# Mutating an antibody Fv against a bacterial Fis-like protein

The surface covered by this antibody Fv was a largely polar patch on a putative Fis-like DNA-binding protein from bacteria. It ran from the end of one helix, through a short loop, onto the following helices and the C-terminal tail. All structures and binding changes here came from computation, and none was observed in an experiment.

Target sequence: MSKKDIEKCVRASVEAYFNDLQGEKPHSLHDMFIHAAEKPLLEVVMQHAGQNQSLAAQWLGINRNTLRKKLLEHQLINPTSF

Starting Fv: VH: QVQLQESGAELVRPGASVKLSCKASGYTSTNYLMNWVKQRPGQGLEWIGNIESEDGFTNYNQKFKDKATLTVDKSSNTAYIQLSSPTSEDSAVYYCTRTEGAVTYWGQGTTLTVSA VL: DIQLTQSPALMSASPGEKVTMTCSASSSVLTVYWYQQKPRSSPKPWIYLTSKLASGVPARFSGSGSGTSYSLTISSMEAEDAATYYCQQSTFSPWTFGGGTKLELK

A model of the two together, with the target as the first chain:
Amino acid sequence: MSKKDIEKCVRASVEAYFNDLQGEKPHSLHDMFIHAAEKPLLEVVMQHAGQNQSLAAQWLGINRNTLRKKLLEHQLINPTSF
Amino acid sequence: QVQLQESGAELVRPGASVKLSCKASGYTSTNYLMNWVKQRPGQGLEWIGNIESEDGFTNYNQKFKDKATLTVDKSSNTAYIQLSSPTSEDSAVYYCTRTEGAVTYWGQGTTLTVSA
Amino acid sequence: DIQLTQSPALMSASPGEKVTMTCSASSSVLTVYWYQQKPRSSPKPWIYLTSKLASGVPARFSGSGSGTSYSLTISSMEAEDAATYYCQQSTFSPWTFGGGTKLELK
């Protein structure tokens, strides 16, 4: 997948969003879009890391506990008893 | 070559806590994920849980949360499972498995027998 | 918990026959893994990430599928392929295994 393919996809998706507003004002677009893109990124990286959260976090360049929080937010892991 | 050497067969009485070990060799990584899997005769495979070597973070199958305790000794490259209050239902072959990238390697298994 | 149902539980094939076995998930998963187990031996990695062959696995094996439906295929049965095959998912905790398909040489 090339950088140009990613840019084309993002551009098309955001243009479609604006075209579908039907007079409503856009809101929360940054968080909405980043959250939607984040889930498939985490899914694929976790698969290749064999579900090892520390290894996946190392590859993503984020803290392991930050990754765990994101995985919970996306319902990609189940919460454990605290 | 990646190898997982599990401890030898165990025969225990009900209630006598038991600890099984799994020593890894041939690995260069110190950040690995170790799983434990139970196989009873004729009943297939059950995932017990796993532990991350990096920080000891554990994930348990809820069925085994009160039965199994997973630990790792990073200095000896050895993972452990402790089974509390064993009953005849705990008699099984126990495998350790280690995931390298997306491929999972299995130990030879340890047979645990809990006698009446 | 995601239940994996393997079909058939038992099958046989003559040398040279095409073999296909299935793994059906109770809800969508992102990928499955396959393991081969022979009597008195531990499971061996066979297929990972749905379609990738583990080291040393003959090219006559293939895996495919997505969502809730996955399969393992042997293009031409050989005697050494007689074994029990398990599928596994790790998309969601707890990780779960199928009940196995026992493949016998006819």

HC and LC mark the antibody's heavy and light chains, numbered sequentially rather than by an antibody scheme. Each design was compared with the parent, meaning the best design up to that point.

Design 1. The short version for HC Thr99→Phe + LC Ser93→Pro: worse predicted binding. In the parent, HC Thr99 in CDR-H3 lay against target Gly50, and the backbone of LC Ser93 in CDR-L3 hydrogen-bonded to target Asn78. The mutant could not be placed reliably on the target. The ring may have crowded the target loop, or proline may have distorted CDR-L3.

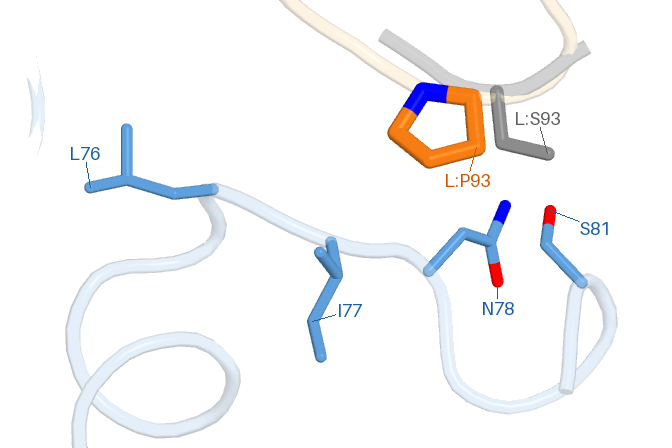
LC Ser93→Pro near target Leu76, Ile77, Asn78 and Ser81, with the old side chain in gray, the new one in orange and target residues in blue. The close-ups each come from a single predicted structure, whose polar contacts are dashed; some don't hold up in repeat predictions, and the text doesn't count them.

Design 2. Summary for HC Asn59→Leu: a neutral change in predicted binding. This CDR-H2 residue went from grazing target Thr80 to packing against target Ile77, and HC Asp55 gained a salt bridge to target Arg68. However, HC Asn31 lost its hold on target Asn52 and Leu55, and HC Glu52 lost a hydrogen bond to the target Ser54 backbone. Gains and losses apparently cancelled, and the parent was kept.

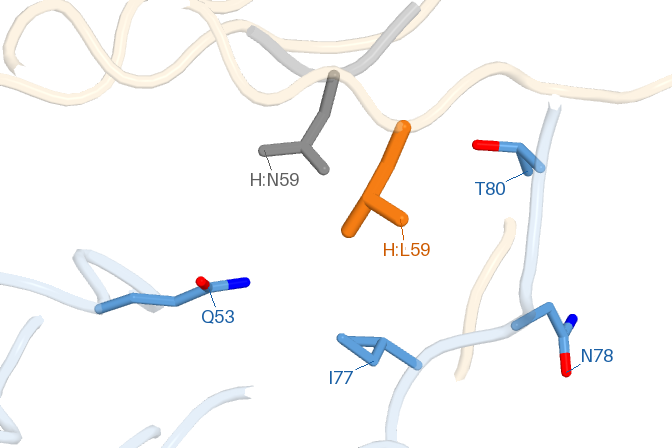
HC Asn59→Leu with target Gln53, Ile77, Asn78 and Thr80.

Design 3. In silico, HC Glu54→Leu raised affinity for the target. Both side chains rested on target Ser54, which HC Asn31 now touched too. The gain came despite losing the salt bridge from HC Asp55 to target Arg64 and the contact from HC Leu33 to target Gln51. Leucine plausibly covered the serine without the cost of partly burying a charge in an already acidic CDR-H2. This became the parent.

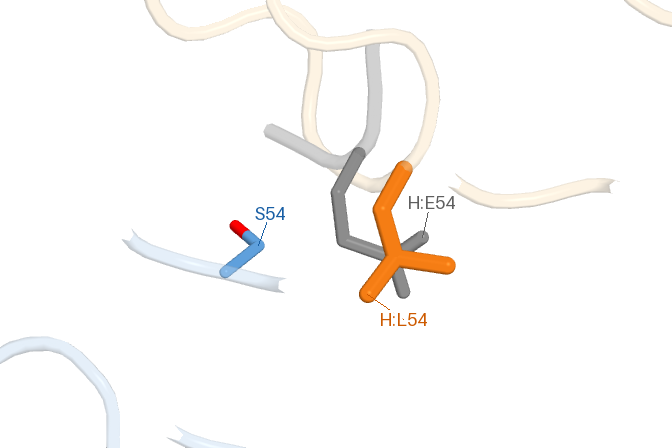
HC Glu54→Leu beside target Ser54.

Design 4. The short version for HC Leu33→Trp: binding was expected to be much worse. Leucine in CDR-H1 had fitted against target Asn52, whereas tryptophan gave no dependable model of the complex. The indole was probably too large for the space facing the target's short loop.

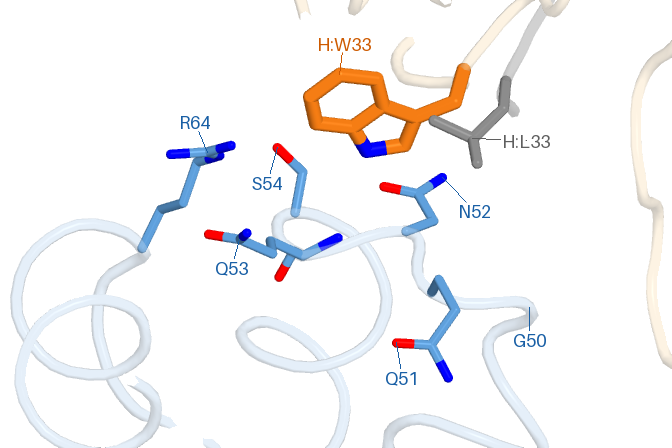
HC Leu33→Trp overlaid on the parent's pose, with target Gly50 through Ser54 and Arg64.

Design 5. Summary for HC Leu54→Ala + LC Ser93→Tyr: a predicted setback. Alanine hardly reached target Ser54, which leucine had covered. LC Tyr93 made a backbone hydrogen bond to target Asn78, which the serine only brushed in this parent, and HC Asp55 regained its salt bridge to target Arg64. Lost packing at HC position 54 was a reasonable suspect, although the tyrosine could also have hurt.

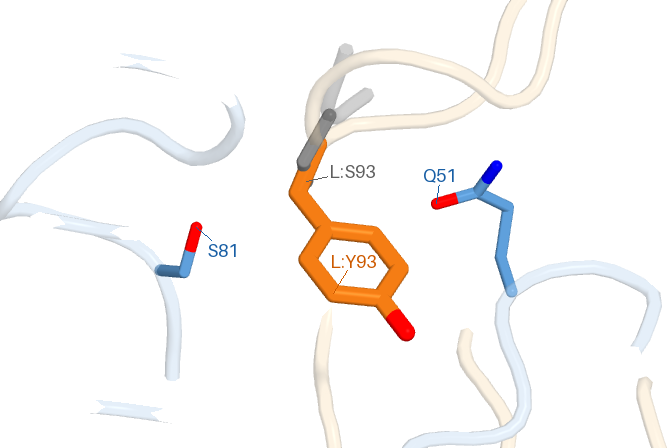
LC Ser93→Tyr with target Gln51 and Ser81.

Design 6. In silico, HC Gly101→Val + LC Leu49→Gln sharply lowered affinity, and no convincing complex emerged. HC Gly101 had formed a backbone-to-backbone hydrogen bond with target Gly50, while LC Leu49 in CDR-L2 lay across target Gln47 and His48. A branched side chain could have disrupted that close backbone approach, and glutamine gave up a hydrophobic surface. Either might have been responsible.

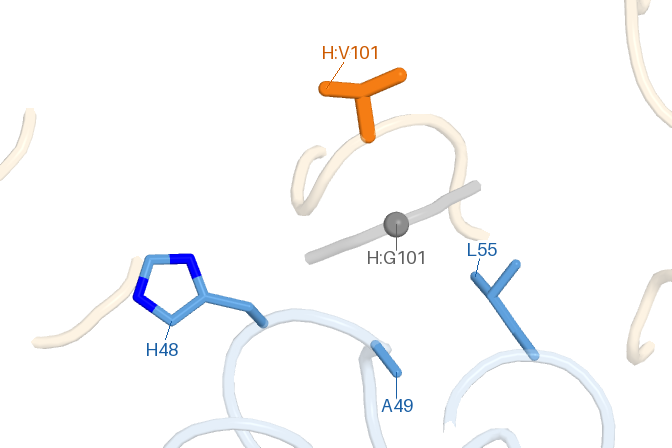
HC Gly101→Val overlaid on the parent's pose, with target His48, Ala49 and Leu55.

Design 7. The short version for HC Thr99→Gln + LC Leu30→Ser: better predicted binding. Glutamine packed against target Gly50, which threonine only skimmed in this parent. In CDR-L1, serine kept leucine's contact with target Glu43 and added packing and a backbone hydrogen bond to target Gln47. LC Phe92 also settled onto target Ile77 and Asn78, while HC Asn31 left target Ser54. Longer reach in CDR-H3 and less bulk in CDR-L1 may both have helped, and the pair was carried forward.

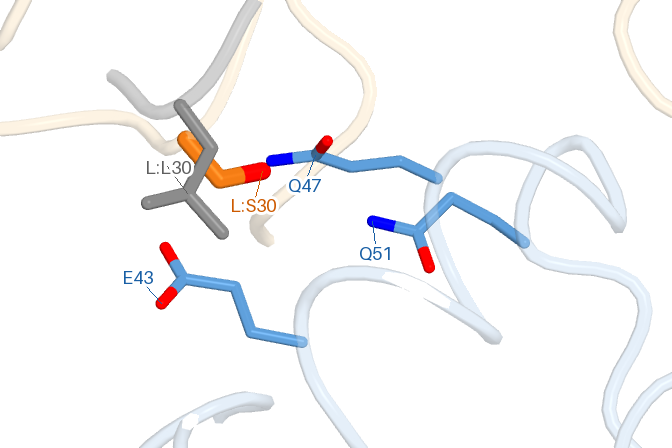
LC Leu30→Ser with target Glu43, Gln47 and Gln51.

Design 8. Summary for HC Glu52→Phe: a large predicted setback. This CDR-H2 glutamate had hydrogen-bonded to target Ser54 and formed a salt bridge with target Arg64. Phenylalanine could do neither, and the binding mode became uncertain. With only one residue changed, this pointed to the glutamate as an anchor.

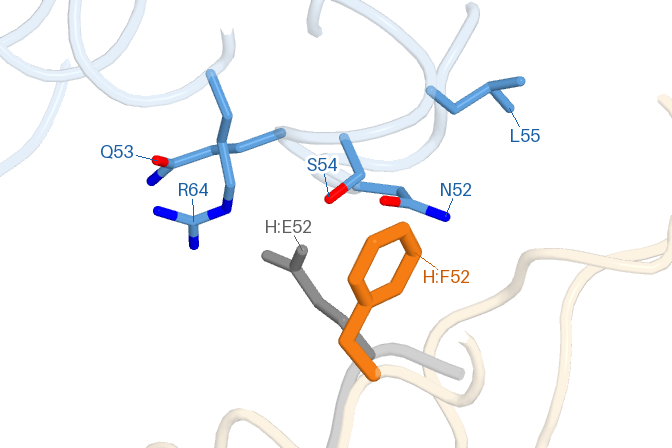
HC Glu52→Phe overlaid on the parent's pose, with target Asn52 through Leu55 and Arg64.

Design 9. In silico, HC Glu52→Lys + LC Phe92→Gly cut affinity severely, leaving no trustworthy pose. Lysine put a positive charge where glutamate had paired with target Arg64, and glycine removed the ring that covered target Ile77 and Asn78. Two separate patches were disturbed at once, so this design could not apportion the damage.

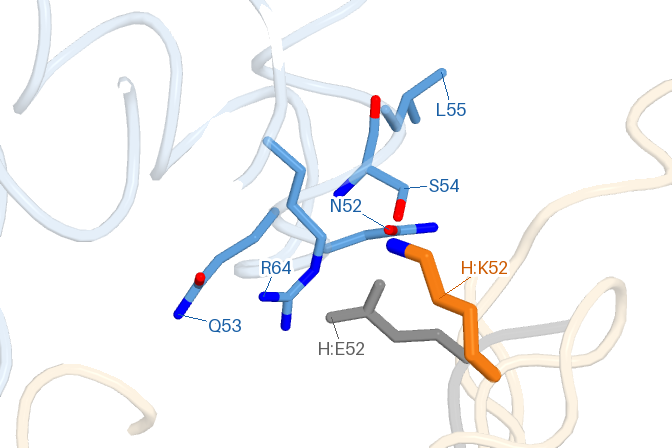
HC Glu52→Lys overlaid on the parent's pose, with target Asn52 through Leu55 and Arg64.

Design 10. The short version for HC Gly101→Phe + LC Leu49→Pro: binding was predicted to be far weaker. The Fv no longer docked convincingly. HC Gly101 had sat lightly against target His48, Ala49, Gly50 and Leu55, probably with little room for a ring. Proline could also have bent CDR-L2 and spoiled the packing against target Gln47 and His48.

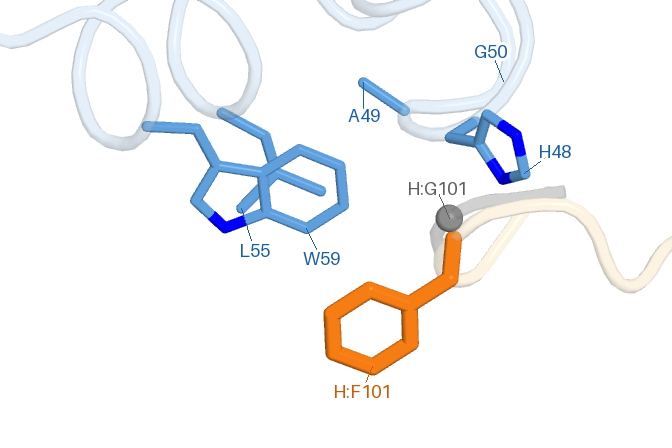
HC Gly101→Phe with target His48, Ala49, Gly50, Leu55 and Trp59.

Design 11. Summary for HC Asp55→Leu + HC Gly101→Val: a major setback in predicted binding, with the complex poorly defined. HC Asp55 had made only glancing contact with target Ser54 and Arg64, though its charge may still have helped. Three different pairs that gave HC position 101 a side chain had now fared badly. That suggested a need for glycine, without isolating it.

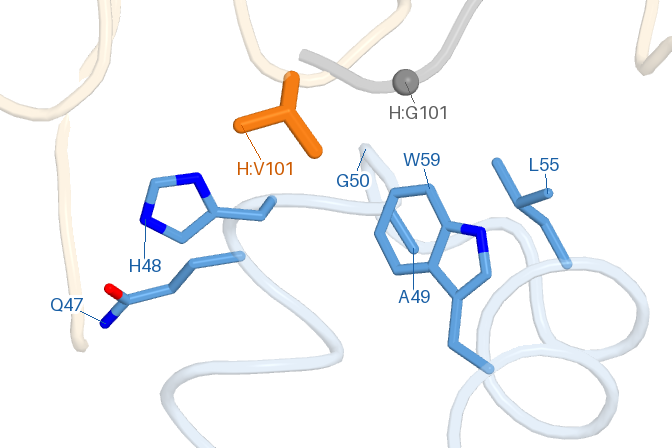
HC Gly101→Val overlaid on the parent's pose, with target Gln47 through Gly50, Leu55 and Trp59.

Design 12. In silico, HC Gln99→Asp + HC Ala102→Ser greatly reduced affinity, and no reliable arrangement was found. HC Gln99 had contacted target Gly50, while HC Ala102 both packed against target His48 and shared a backbone-to-backbone hydrogen bond with it. A short acid may have been repelled by the target loop's carbonyls, or a hydroxyl may have suited the histidine contact less than a plain methyl.

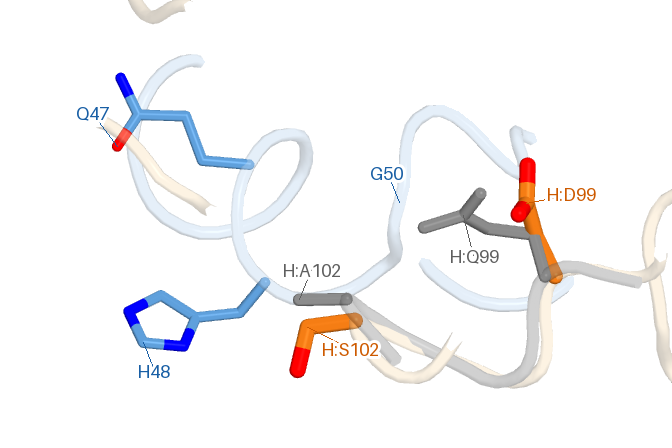
HC Gln99→Asp + HC Ala102→Ser with target Gln47, His48 and Gly50.

Design 13. The short version for HC Ala102→Pro + LC Thr91→Asn: about the same predicted binding. Proline kept the packing against target His48 but lost the backbone hydrogen bond, as expected for a residue without an amide hydrogen. LC position 91 stayed in marginal contact with target Gln51, Leu76 and Ile77. LC Ser30 swapped its packing and backbone bond to target Gln47 for a different hydrogen bond to that residue. The bond to target His48 thus looked dispensable, but neither mutation was kept.

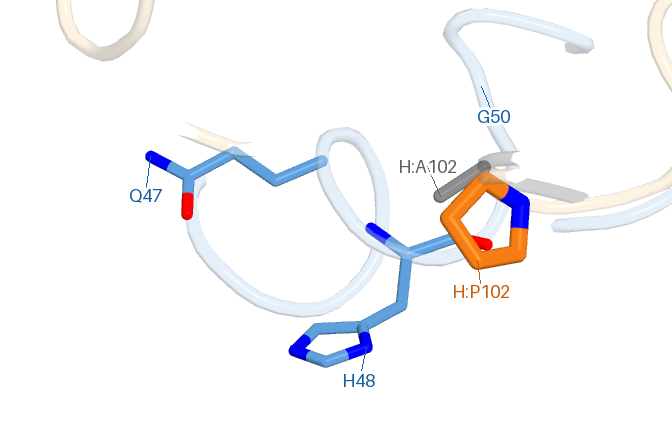
HC Ala102→Pro with target Gln47, His48 and Gly50.

Design 14. Summary for HC Phe57→Leu + LC Tyr33→Trp: a severe predicted setback. Phenylalanine in CDR-H2 had packed against target Arg64, which leucine scarcely reached. LC Tyr33 had brushed target Gln47 and Gly50, while tryptophan made no lasting contact. Packing also disappeared between HC Leu54 and target Ser54, and between LC Ser30 and target Gln47. Aromatic faces suit arginine, so losing that ring may have mattered, but the tryptophan could equally have shifted the fit.

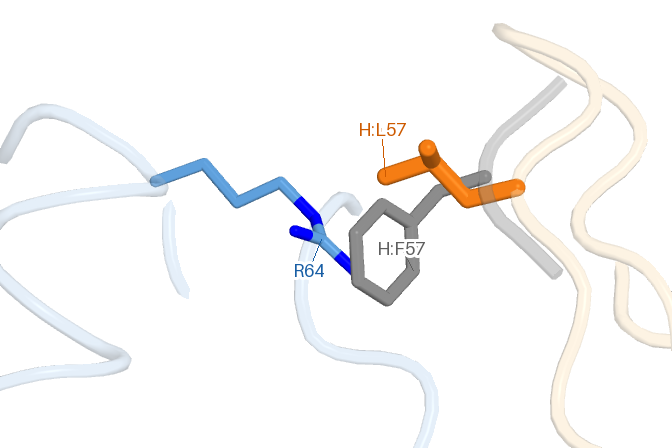
HC Phe57→Leu beside target Arg64.

Design 15. In silico, HC Asp55→Glu + LC Leu49→Gly was predicted to weaken binding substantially, and the Fv's placement became doubtful. The first mutation kept the charge at a peripheral position near target Ser54 and Arg64. The second deleted the side chain covering target Gln47 and His48, making it the likelier, though unproven, cause.

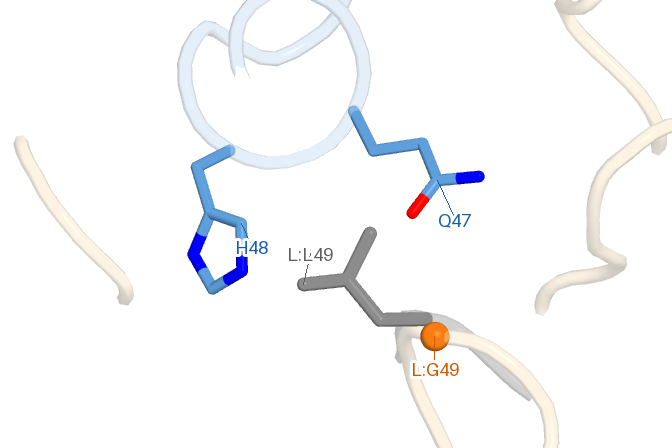
LC Leu49→Gly overlaid on the parent's pose, with target Gln47 and His48.

Design 16. The short version for HC Glu52→Lys: much poorer computed binding. No credible complex formed, even with LC Phe92 intact. Giving up glutamate's bonds to target Ser54 and Arg64 for a charge that presumably repelled the arginine was enough by itself. Design 9 therefore said little about LC Phe92.

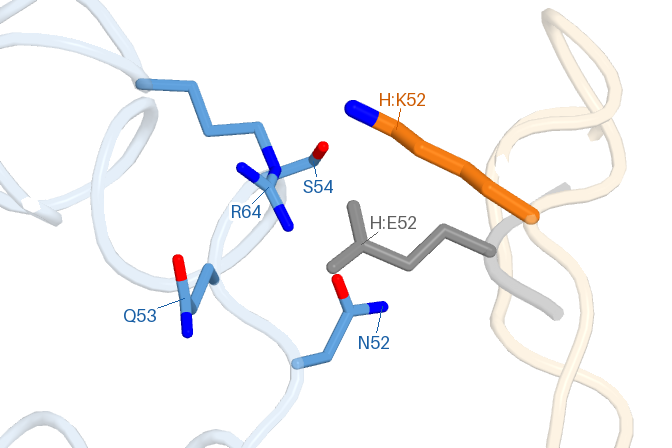
HC Glu52→Lys overlaid on the parent's pose, with target Asn52, Gln53, Ser54 and Arg64.

Design 17. Summary for HC Gln99→Arg + LC Thr91→Ser: a predicted improvement. Arginine kept the packing against target Gly50 and added a hydrogen bond to its backbone. LC Ser91, like threonine, only grazed target Gln51, Leu76 and Ile77. Elsewhere, HC Glu52 regained its bond to the target Ser54 backbone, and framework residue HC Lys65 met target Phe82. A long donor reaching a carbonyl just past a helix end was the natural explanation, although arginine was not tested alone. Both mutations entered the parent.

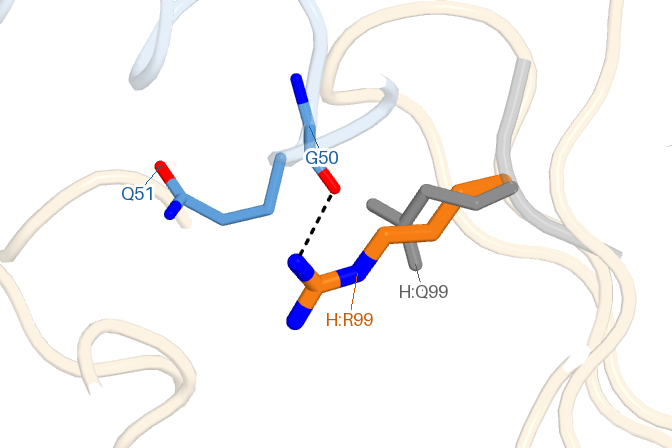
HC Gln99→Arg with target Gly50 and Gln51.

Design 18. In silico, HC Thr58→Ile + LC Leu49→Phe lowered affinity. HC position 58 had no persistent target contact either way, and phenylalanine covered target Gln47 and His48 as leucine had. HC Gly101 gained a backbone bond to target Gly50, but HC Ala102 lost its packing against target His48 and LC Ser30 its backbone bond to target Gln47. The larger ring may have nudged its neighbors away, though an indirect effect of isoleucine remained possible.

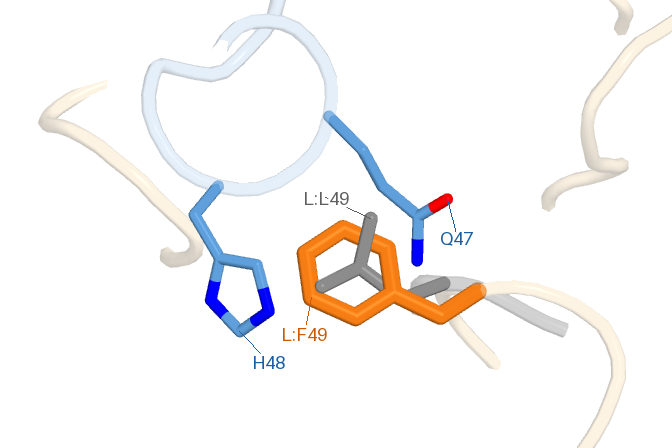
LC Leu49→Phe with target Gln47 and His48.

The best overall was design 17, which differed from the start by HC Glu54→Leu + HC Thr99→Arg + LC Leu30→Ser + LC Thr91→Ser. Its predicted binding was far better than the starting Fv's, with moderate confidence in the modelled interface.

Final Fv: VH: QVQLQESGAELVRPGASVKLSCKASGYTSTNYLMNWVKQRPGQGLEWIGNIESLDGFTNYNQKFKDKATLTVDKSSNTAYIQLSSPTSEDSAVYYCTRREGAVTYWGQGTTLTVSA VL: DIQLTQSPALMSASPGEKVTMTCSASSSVSTVYWYQQKPRSSPKPWIYLTSKLASGVPARFSGSGSGTSYSLTISSMEAEDAATYYCQQSSFSPWTFGGGTKLELK

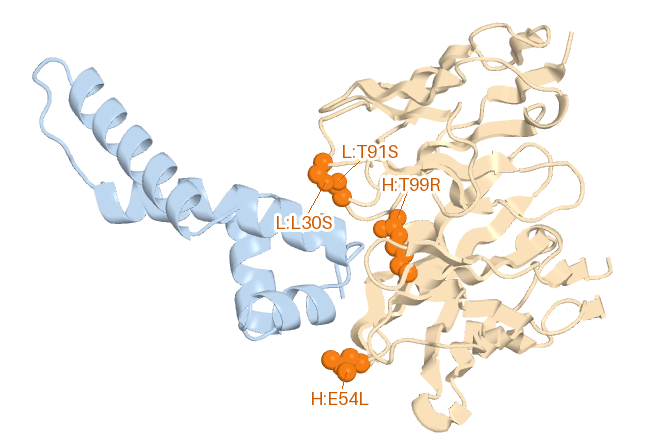
The whole final complex, with the target in pale blue, the Fv in pale orange and side chains that differ from the start as orange spheres.

For this target, the predictions favored a glutamate at HC position 52, bonding to target Ser54 and Arg64, with leucine at HC position 54 and leucine rather than tryptophan at HC position 33. Those preferences rested on single mutations. Paired mutations suggested a long hydrogen-bond donor at HC position 99 for target Gly50, glycine at HC position 101, and a compact nonpolar residue at HC position 102 for target His48. They also favored LC Leu49 and LC Ser30 around target Gln47, and an aromatic ring at HC position 57 against target Arg64. LC Phe92 covered target Leu76 through Asn78, though its contribution was never isolated.

The predictions argued against a positive or aromatic residue in place of HC Glu52, and against tryptophan facing the target's Gly50 to Asn52 loop. More tentatively, they disfavored a side chain at HC position 101, an acid or ring at HC position 99, and the replacements tried for LC Leu49.